# Antibody Fv variants against toluene monooxygenase

Target, toluene monooxygenase (residues written without a prefix): MTAAAEPQLVPLNAIFAEDFVQILVPVMSNNTVAELGEAIAHHVEGRRVPKRDLPKVVFHDGKRLDPSITVAEAGIGPLDHIRVEYSDDSREI

Starting Fv (heavy chain H: and light chain L:, each numbered sequentially): VH: EVQLVQSGAEVKKPGSSVKVSCKASGGTDPFYFISWVRQAPGQGLEWMGVILPIFGITNYAQKFQGRVTITADESTSTAYMELSSLRSEDTAVYYCARGPMTVLAIHYWGQGTLVTVSS VL: NFMLTQPHSVSESPGKTVTISCTRSSGSFRRNGAQWYQQRPGSAPTTVIYENSIRRSGVPDRFSGSIDSSSNSASLTISGLKTEDEADYYCQSNDNSKLYLVFGGGTKLTVL

Structure prediction before any mutation:
């Protein structure tokens, strides 16, 4: 069991799939990668990109991240670049 | 709707410091930036630096690094810019500027504060 | 870092259309956003266009913004020019990863 760190608000540079505009999004260091993906999508869905109720896949340094680990556990730091894509939810039951 | 009201004009001697305030009214979203931009007489807009108040993160233009300090007091909705070691070429109108942090686009401008540095 | 380059001045007659260009030296205008500010003599700047093409509330629809990704440039277009449009116009862009804002040198629009 690792020593608990105080959760911190982390600003991230994000691009959501079909959107071309890079955005700056705050998340908590103890948010899961899945929650991070949804937070980033929230700023764009229903605006520049039609909303789709599909899970999001998160990439950091070109790597697809495990959705269950935290932002801190993924080694994501302030102002890091994050790419988020829709995934195919029909196969994720 | 946000309104930005800056402190009044100042006359300063070379080598002194100036601290300009920028008070916001009307804002409810804590995820915003404050930037400071100056304009010397007859010149264009020059970016000085930015703060993200909720994070306490600042960044300064290299030209002002070491002389400028940007702070914010969220309890009073007031941002500050302090410029030290003033020179005559620091004579300018100083603007505070604000917008949502999602895209660092300025939405609101203060009225400007004239700082005159004279011998 | 990057630079934004604007023409020093443009002029055109009332009722005509003018386009003010802004070229970004490196990094994508489209991805980082292009903003346009108007400054009338003796006044603070006001925001005309943000996020490439979005007009601020209260800005007439004769003002429009666009991006040309191939030349990495932004344009402010003003149709149906009016004498009150005479002002300095600044383009601006961001590097959000570094919290860095850059202004162009400004373009003086004269309406004659």
């Amino acid at each position: 069991m690792t020593a608990a760190a105080e959760p911190q608000l982390v600003p991230l540079n994000a691009i959501f799939a079909e959107d071309f505009v890079q955005i700056l999004v705050p998340v908590m260091s103890n948010n899961t990668v899945a929650e991070l993906g949804e937070a980033i999508a929230h700023h764009v869905e229903g605006r520049r990109v039609p909303k789709r109720d599909l899970p999001k896949v998160v990439f950091h340094d070109g790597k697809r991240l495990d959705p269950s680990i935290t932002v801190a556990e993924a080694g994501i730091g302030p102002l890091d670049h994050i790419r988020v894509e829709y995934s195919d939810d029909s196969r994720e039951i | 709707e946000v309104q930005l009201v800056q402190s009044g004009a100042e006359v300063k001697k070379p080598g002194s410091s100036v601290k300009v305030s920028c008070k916001a009214s009307g804002g409810t979203d804590p995820f915003y930036f404050i930037s400071w931009v100056r304009q010397a007489p007859g010149q264009g807009l020059e970016w000085m630096g930015v703060i993200l108040p909720i994070f306490g993160i600042t960044n300064y233009a290299q030209k002002f690094q070491g002389r400028v300090t940007i702070t914010a007091d969220e309890s009073t909705s007031t941002a500050y810019m302090e410029l030290s070691s003033l020179r005559s070429e620091d004579t300018a109108v100083y603007y505070c500027a604000r917008g949502p942090m999602t895209v660092l686009a300025i939405h609101y401008w203060g009225q400007g504060t004239l700082v005159t540095v004279s011998s | 870092n990057f630079m934004l380059t604007q023409p020093h001045s443009v002029s055109e007659s009332p009722g005509k259309t003018v386009t003010i260009s802004c070229t970004r030296s490196s990094g994508s205008f489209r991805r980082n956003g292009a903003q346009w500010y108007q400054q009338r003599p003796g006044s603070a700047p006001t925001t005309v266009i943000y996020e490439n093409s979005i007009r601020r509330s209260g800005v007439p629809d004769r003002f429009s913004g666009s991006i040309d990704s191939s030349s990495n440039s932004a344009s402010l277009t003003i149709s149906g020019l009016k004498t009150e449009d005479e002002a300095d116009y600044y383009c601006q862009s961001n590097d959000n990863s570094k919290l860095y804002l850059v202004f162009g040198g400004g373009t003086k629009l004269t309406v004659l």

All structures and binding effects described here are computed rather than measured.

Step 1. The H:Phe31Met variant's predicted grip on the target is looser than that of the starting design, which remains the current lead. In CDR-H1, the phenylalanine rests against Leu9 and Pro26, whereas the methionine variant cannot be placed reliably. A flat, rigid ring may suit this nonpolar patch better than a flexible chain.

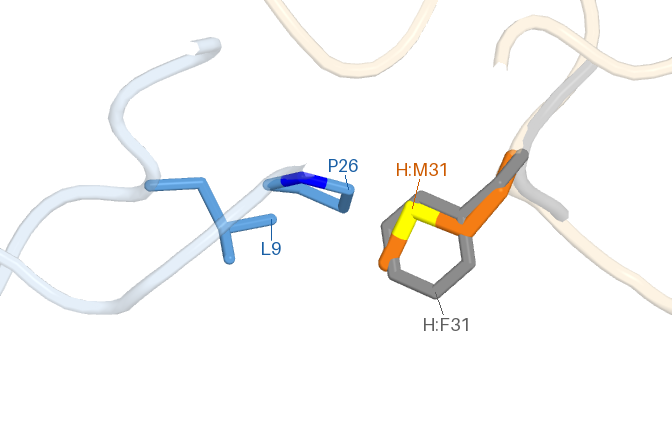
H:Phe31Met beside Leu9 and Pro26, with the old side chain gray, the new one orange and target residues blue. The close-ups each come from a single predicted structure, whose polar contacts are dashed; some don't hold up in repeat predictions, and the text doesn't count them.

Step 2. Note on L:Arg31Ile: predicted binding goes up, and the variant becomes the current lead. This CDR-L1 residue keeps its backbone-to-backbone hydrogen bond with Gln22 and gives up the arginine's packing against Ile15. The contacts do not explain the gain.

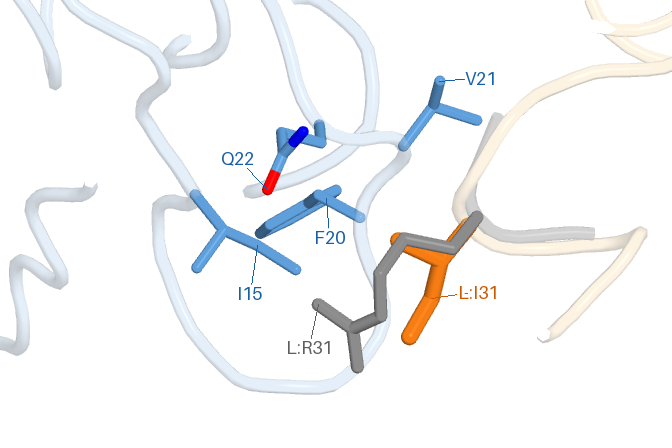
L:Arg31Ile with target residues Ile15, Phe20, Val21 and Gln22.

Step 3. For the L:Ile31Thr variant, modelled binding deteriorates, so isoleucine stays. Threonine preserves the backbone bond with Gln22 and even adds contact with Phe20. Since both arginine and threonine trail isoleucine, the position may prefer a nonpolar side chain.

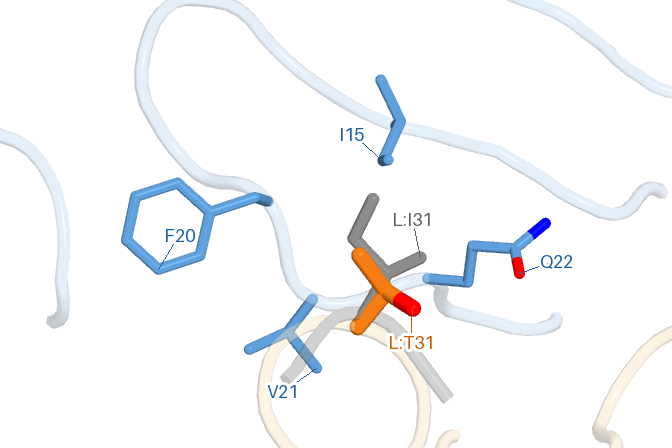
L:Ile31Thr with target residues Ile15, Phe20, Val21 and Gln22.

Step 4. Relative to the current lead, L:Asn96Arg greatly weakens the predicted association and is dropped. The backbone of this CDR-L3 asparagine hydrogen-bonds to Gln22. With arginine the model finds no dependable binding arrangement, perhaps because the long, charged side chain is hard to accommodate.

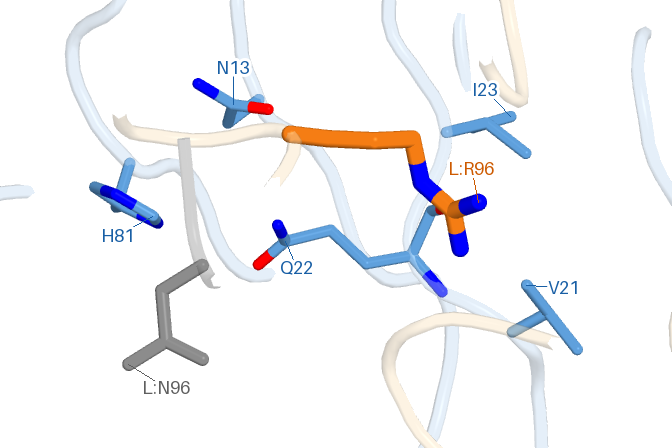
L:Asn96Arg laid onto the earlier design's pose, near target residues Asn13, Gln22 and His81.

Step 5. H:Thr102Glu with L:Ile31Val is computed to be favorable for binding, and both replacements enter the current lead. In CDR-H3, glutamate retains the threonine's backbone pairing with Leu24. It also lies against Ile23, hydrogen-bonds to His43 and forms a salt bridge with Arg47, while neighboring H:Met101 gains contact with Val25. L:Val31 keeps the backbone bond with Gln22. An acid meeting this basic patch is a plausible source of the gain, but the step does not separate the replacements.

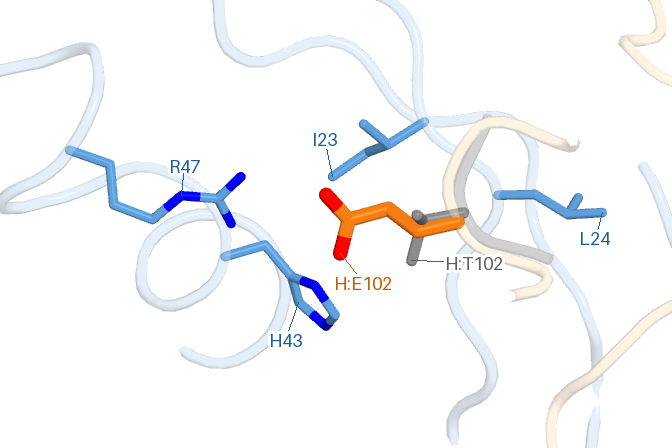
H:Thr102Glu with target residues Ile23, Leu24, His43 and Arg47.

Step 6. If H:Ile54Phe and L:Lys98Ala are introduced, binding is expected to weaken, so neither is kept. In CDR-H2, phenylalanine meets Leu9 as isoleucine does, reaching no new partner. In CDR-L3, alanine loses the lysine's packing against Gln22 and its hydrogen bond to that residue's backbone. Either replacement could be responsible.

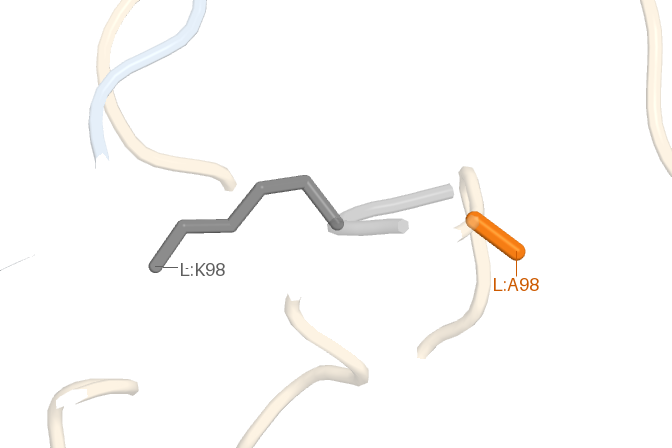
L:Lys98Ala, with the old binder laid onto the new pose and no target residue close enough to draw.

Step 7. With H:Phe55Val and H:Ile57Val, the predicted grip is far looser, and the current lead stands. In CDR-H2, H:Phe55 covers Leu9, Val10, Pro11 and Pro26, while H:Ile57 only grazes Pro11 and Leu79. The variant has no trustworthy placement on the target. Losing the broad aromatic surface is a likely cause, though neither replacement is tested alone.

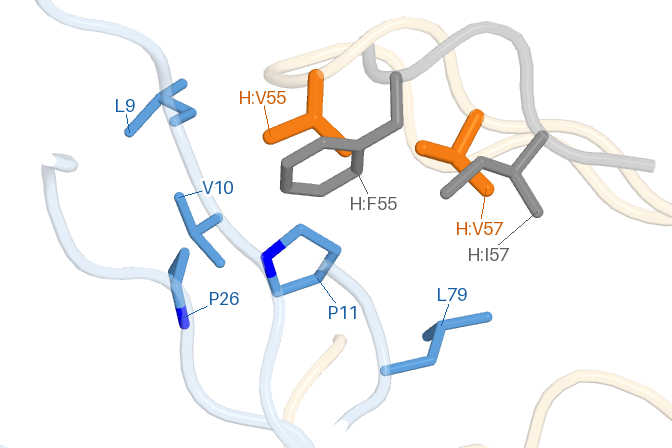
H:Phe55Val and H:Ile57Val with target residues Leu9, Val10, Pro11, Pro26 and Leu79.

Step 8. Note on H:Glu102Ser: computed binding goes down, and glutamate stays. Serine holds the backbone pairing with Leu24 but loses Ile23, His43 and Arg47. A hydrogen bond gained between the L:Ser97 backbone and Asn13 does not compensate, suggesting that the glutamate's reach and charge matter.

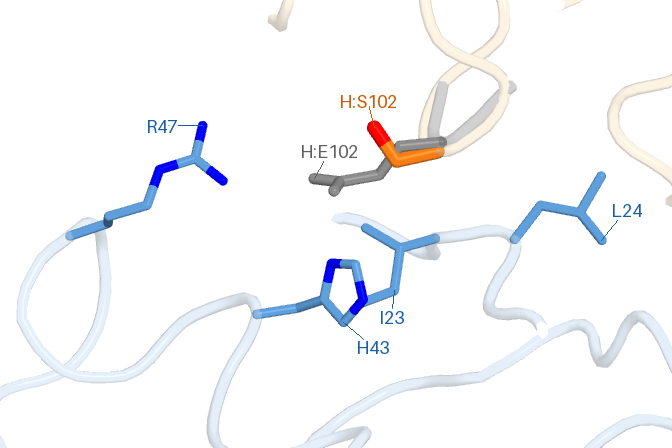
H:Glu102Ser with target residues Ile23, Leu24, His43 and Arg47.

Step 9. For the H:Glu102Val variant, predicted binding deteriorates, leaving the current lead unchanged. Valine keeps the Leu24 bond and touches Ile23 and His43, but cannot form the His43 hydrogen bond or the Arg47 salt bridge. H:Met101 also loses Val25, and L:Asn96 and L:Lys98 lose their hydrogen bonds with Gln22. Nonpolar contact seems a poor substitute for the carboxylate.

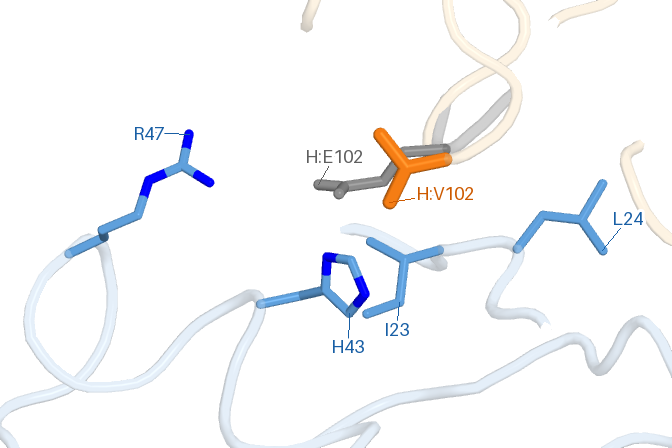
H:Glu102Val with target residues Ile23, Leu24, His43 and Arg47.

Step 10. Relative to the current lead, L:Arg30Tyr weakens the modelled association and is set aside. Both side chains lie against Phe20 from CDR-L1, so the contacts do not account for the difference. One possibility is that the target's aromatic ring favors a positively charged neighbor.

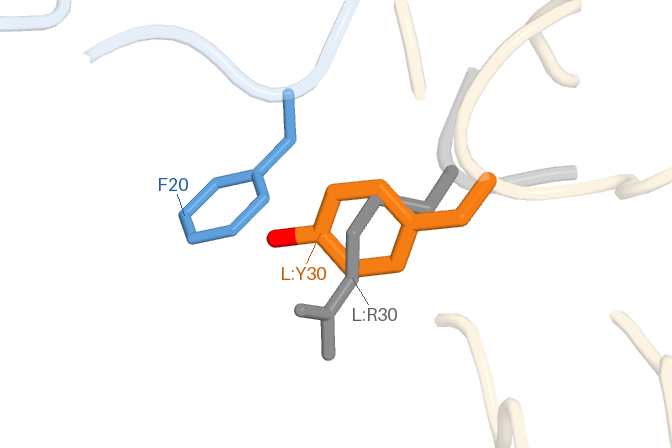
L:Arg30Tyr beside target residue Phe20.

Step 11. H:Met101Trp with L:Asn96His is predicted to be unfavorable, and neither is carried forward. Tryptophan keeps the methionine's contacts with Leu24, Val25 and Pro26 and adds Pro11. Histidine keeps the Gln22 bond and both touches and hydrogen-bonds to His81. Elsewhere, H:Glu102 gains packing against His43 and the L:Ser97 backbone bonds to Asn13, but H:Phe55 loses Val10. The added bulk may disturb the existing fit, although the contacts give no clear explanation.

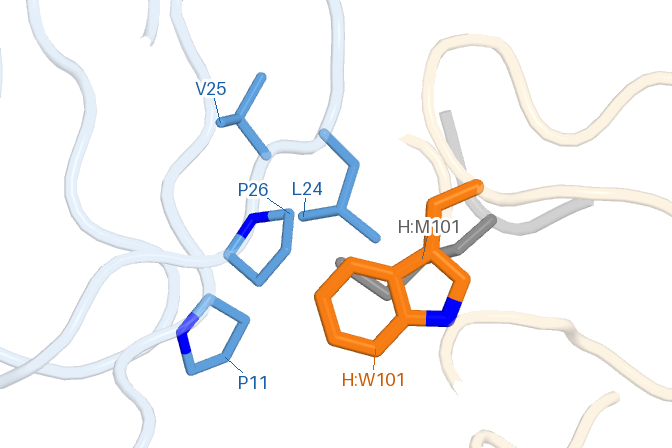
H:Met101Trp with target residues Pro11, Leu24, Val25 and Pro26.

Step 12. If L:Arg30Ile and L:Lys98Ser are introduced, binding is expected to weaken, and the pair is dropped. Isoleucine still meets Phe20, but serine loses the lysine's hold on Gln22. The H:Met101 contact with Val25 and the L:Asn96 bond to Gln22 also disappear. Each replacement removes a long, positive side chain, and their effects cannot be told apart.

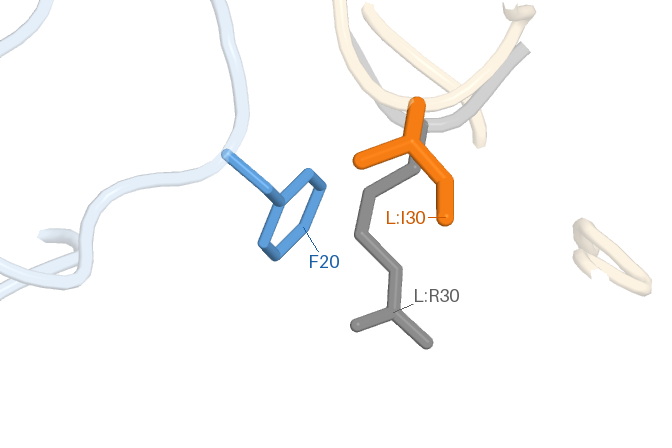
L:Arg30Ile beside target residue Phe20.

Step 13. The H:Met101Leu variant's computed grip is far looser, so methionine stays. Methionine extends from CDR-H3 across Leu24, Val25 and Pro26, whereas leucine reaches only Leu24. Both are nonpolar and similar in size, which suggests that an unbranched, flexible shape fits this strand better.

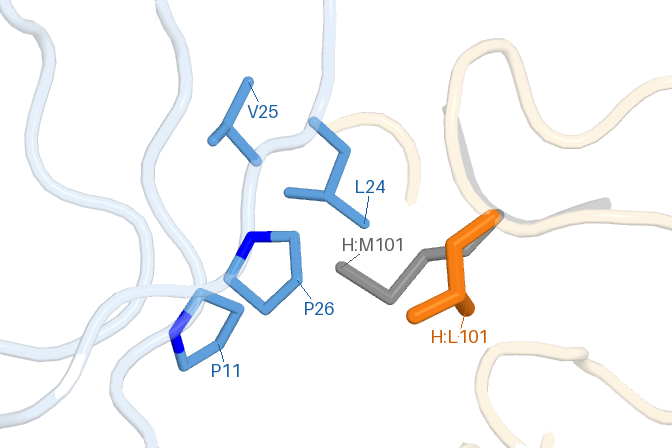
H:Met101Leu with target residues Pro11, Leu24, Val25 and Pro26.

Step 14. Note on H:Glu102Trp with L:Asn96Thr: predicted binding goes down, and neither is kept. Tryptophan retains only the backbone pairing with Leu24, losing Ile23, His43 and Arg47. Threonine trades the asparagine's backbone bond to Gln22 for side-chain bonds to Asn13 and Gln22. The result agrees with the other losses of H:Glu102, though the threonine may contribute.

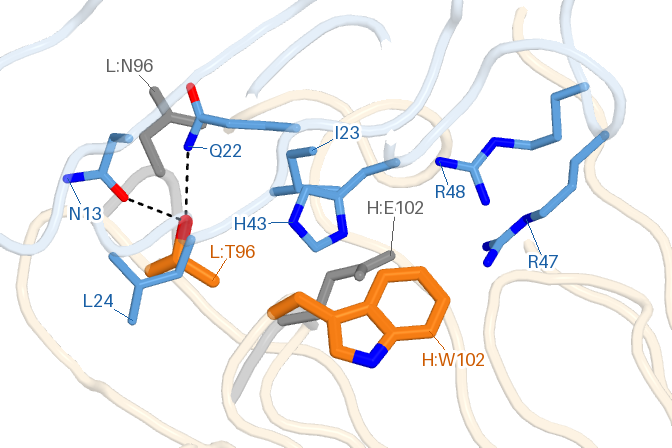
H:Glu102Trp and L:Asn96Thr with target residues including Asn13, Gln22, Leu24, His43 and Arg47.

Step 15. For the L:Gly33Leu variant, modelled binding improves, making it the current lead. Glycine at this CDR-L1 position has no lasting contact with the target, while leucine reaches Val21. L:Asn96 now bonds to the backbone of Gln22 instead of using its own backbone, and L:Lys98 lets go of Gln22. The new nonpolar contact appears to outweigh that loss.

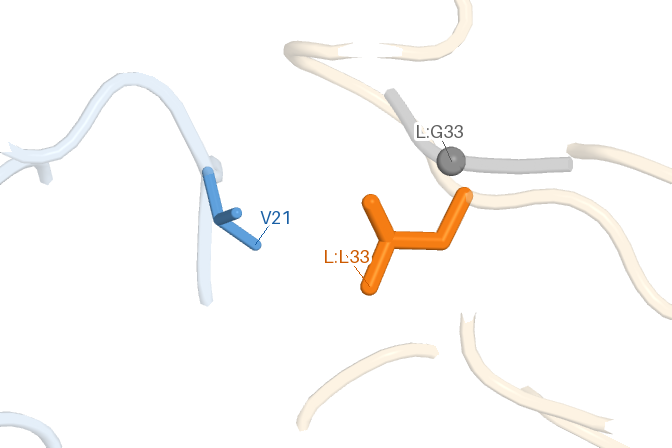
L:Gly33Leu beside target residue Val21.

Step 16. Relative to the current lead, L:Leu99His sharply weakens the predicted association and is rejected. Both residues contact Leu79 from CDR-L3. H:Ile57 gains packing against Leu79, while H:Phe55 loses Val10. A polar ring probably suits the target's leucine less well than another aliphatic side chain does.

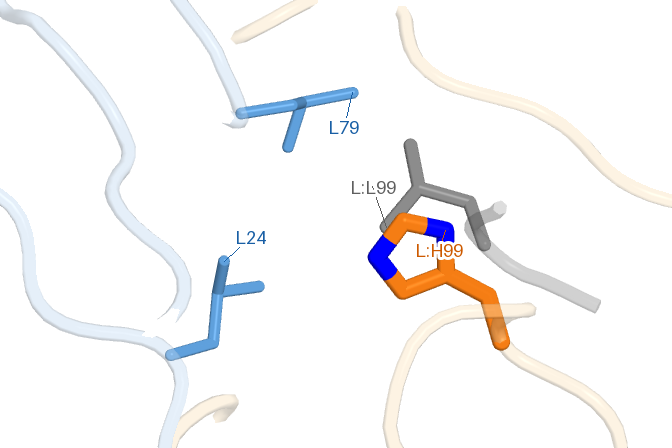
L:Leu99His with target residues Leu24 and Leu79.

Step 17. L:Asn32Gly with L:Leu33Tyr is computed to be strongly unfavorable, and the current lead stands. Tyrosine keeps contact with Val21 and adds a hydrogen bond to Arg48, while glycine loses the asparagine's faint contact with Gln22. L:Val31 now rests against Gln22 but no longer pairs with its backbone. Glycine's flexibility or tyrosine's bulk may shift CDR-L1 enough to break that bond.

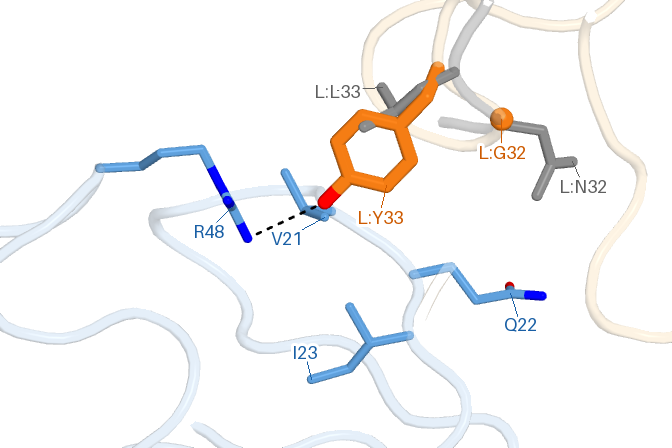
L:Leu33Tyr and L:Asn32Gly with target residues Val21, Gln22, Ile23 and Arg48.

The best design overall is the variant from step 15. It differs from the start by H:Thr102Glu, L:Arg31Val and L:Gly33Leu, and is predicted to bind far better, with a confidently modelled interface.

Final sequence: VH: EVQLVQSGAEVKKPGSSVKVSCKASGGTDPFYFISWVRQAPGQGLEWMGVILPIFGITNYAQKFQGRVTITADESTSTAYMELSSLRSEDTAVYYCARGPMEVLAIHYWGQGTLVTVSS VL: NFMLTQPHSVSESPGKTVTISCTRSSGSFRVNLAQWYQQRPGSAPTTVIYENSIRRSGVPDRFSGSIDSSSNSASLTISGLKTEDEADYYCQSNDNSKLYLVFGGGTKLTVL

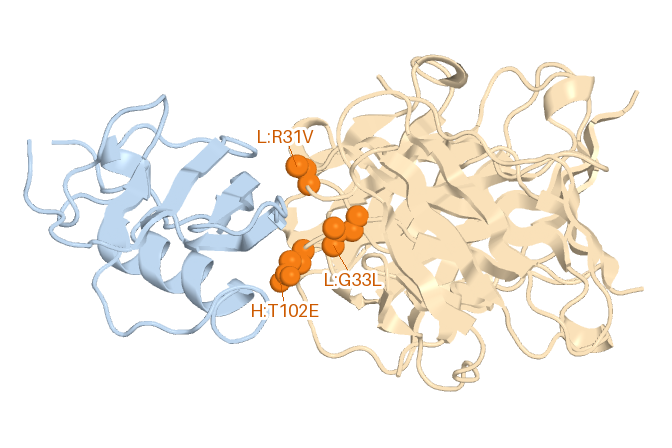
The whole final complex, with the target pale blue, the binder pale orange and side chains that differ from the start shown as orange spheres.

Against this target, the predictions favor nonpolar cover over the strands at Leu9 to Pro11 and Leu24 to Pro26. It comes from aromatic rings at H:Phe31 and H:Phe55, supported by H:Ile54 and H:Ile57, and from a flexible chain at H:Met101. They also favor backbone pairing of H:Glu102 with Leu24 and of L:Val31 with Gln22, with the glutamate's acidic side chain reaching His43 and Arg47. L:Glu51 forms a salt bridge with Arg47 as well.

On the light chain, the predictions favor an aliphatic residue at L:31, leucines at L:33 and L:99 against Val21 and Leu79, and arginine at L:30 beside Phe20. They disfavor removing the acid at H:102, leucine at H:101, arginine at L:96 and histidine at L:99. Paired replacements also caution against shrinking H:Phe55 or disturbing the CDR-L1 backbone bond. Extra contacts alone are a poor guide, since several variants gain them and are still predicted to bind less well.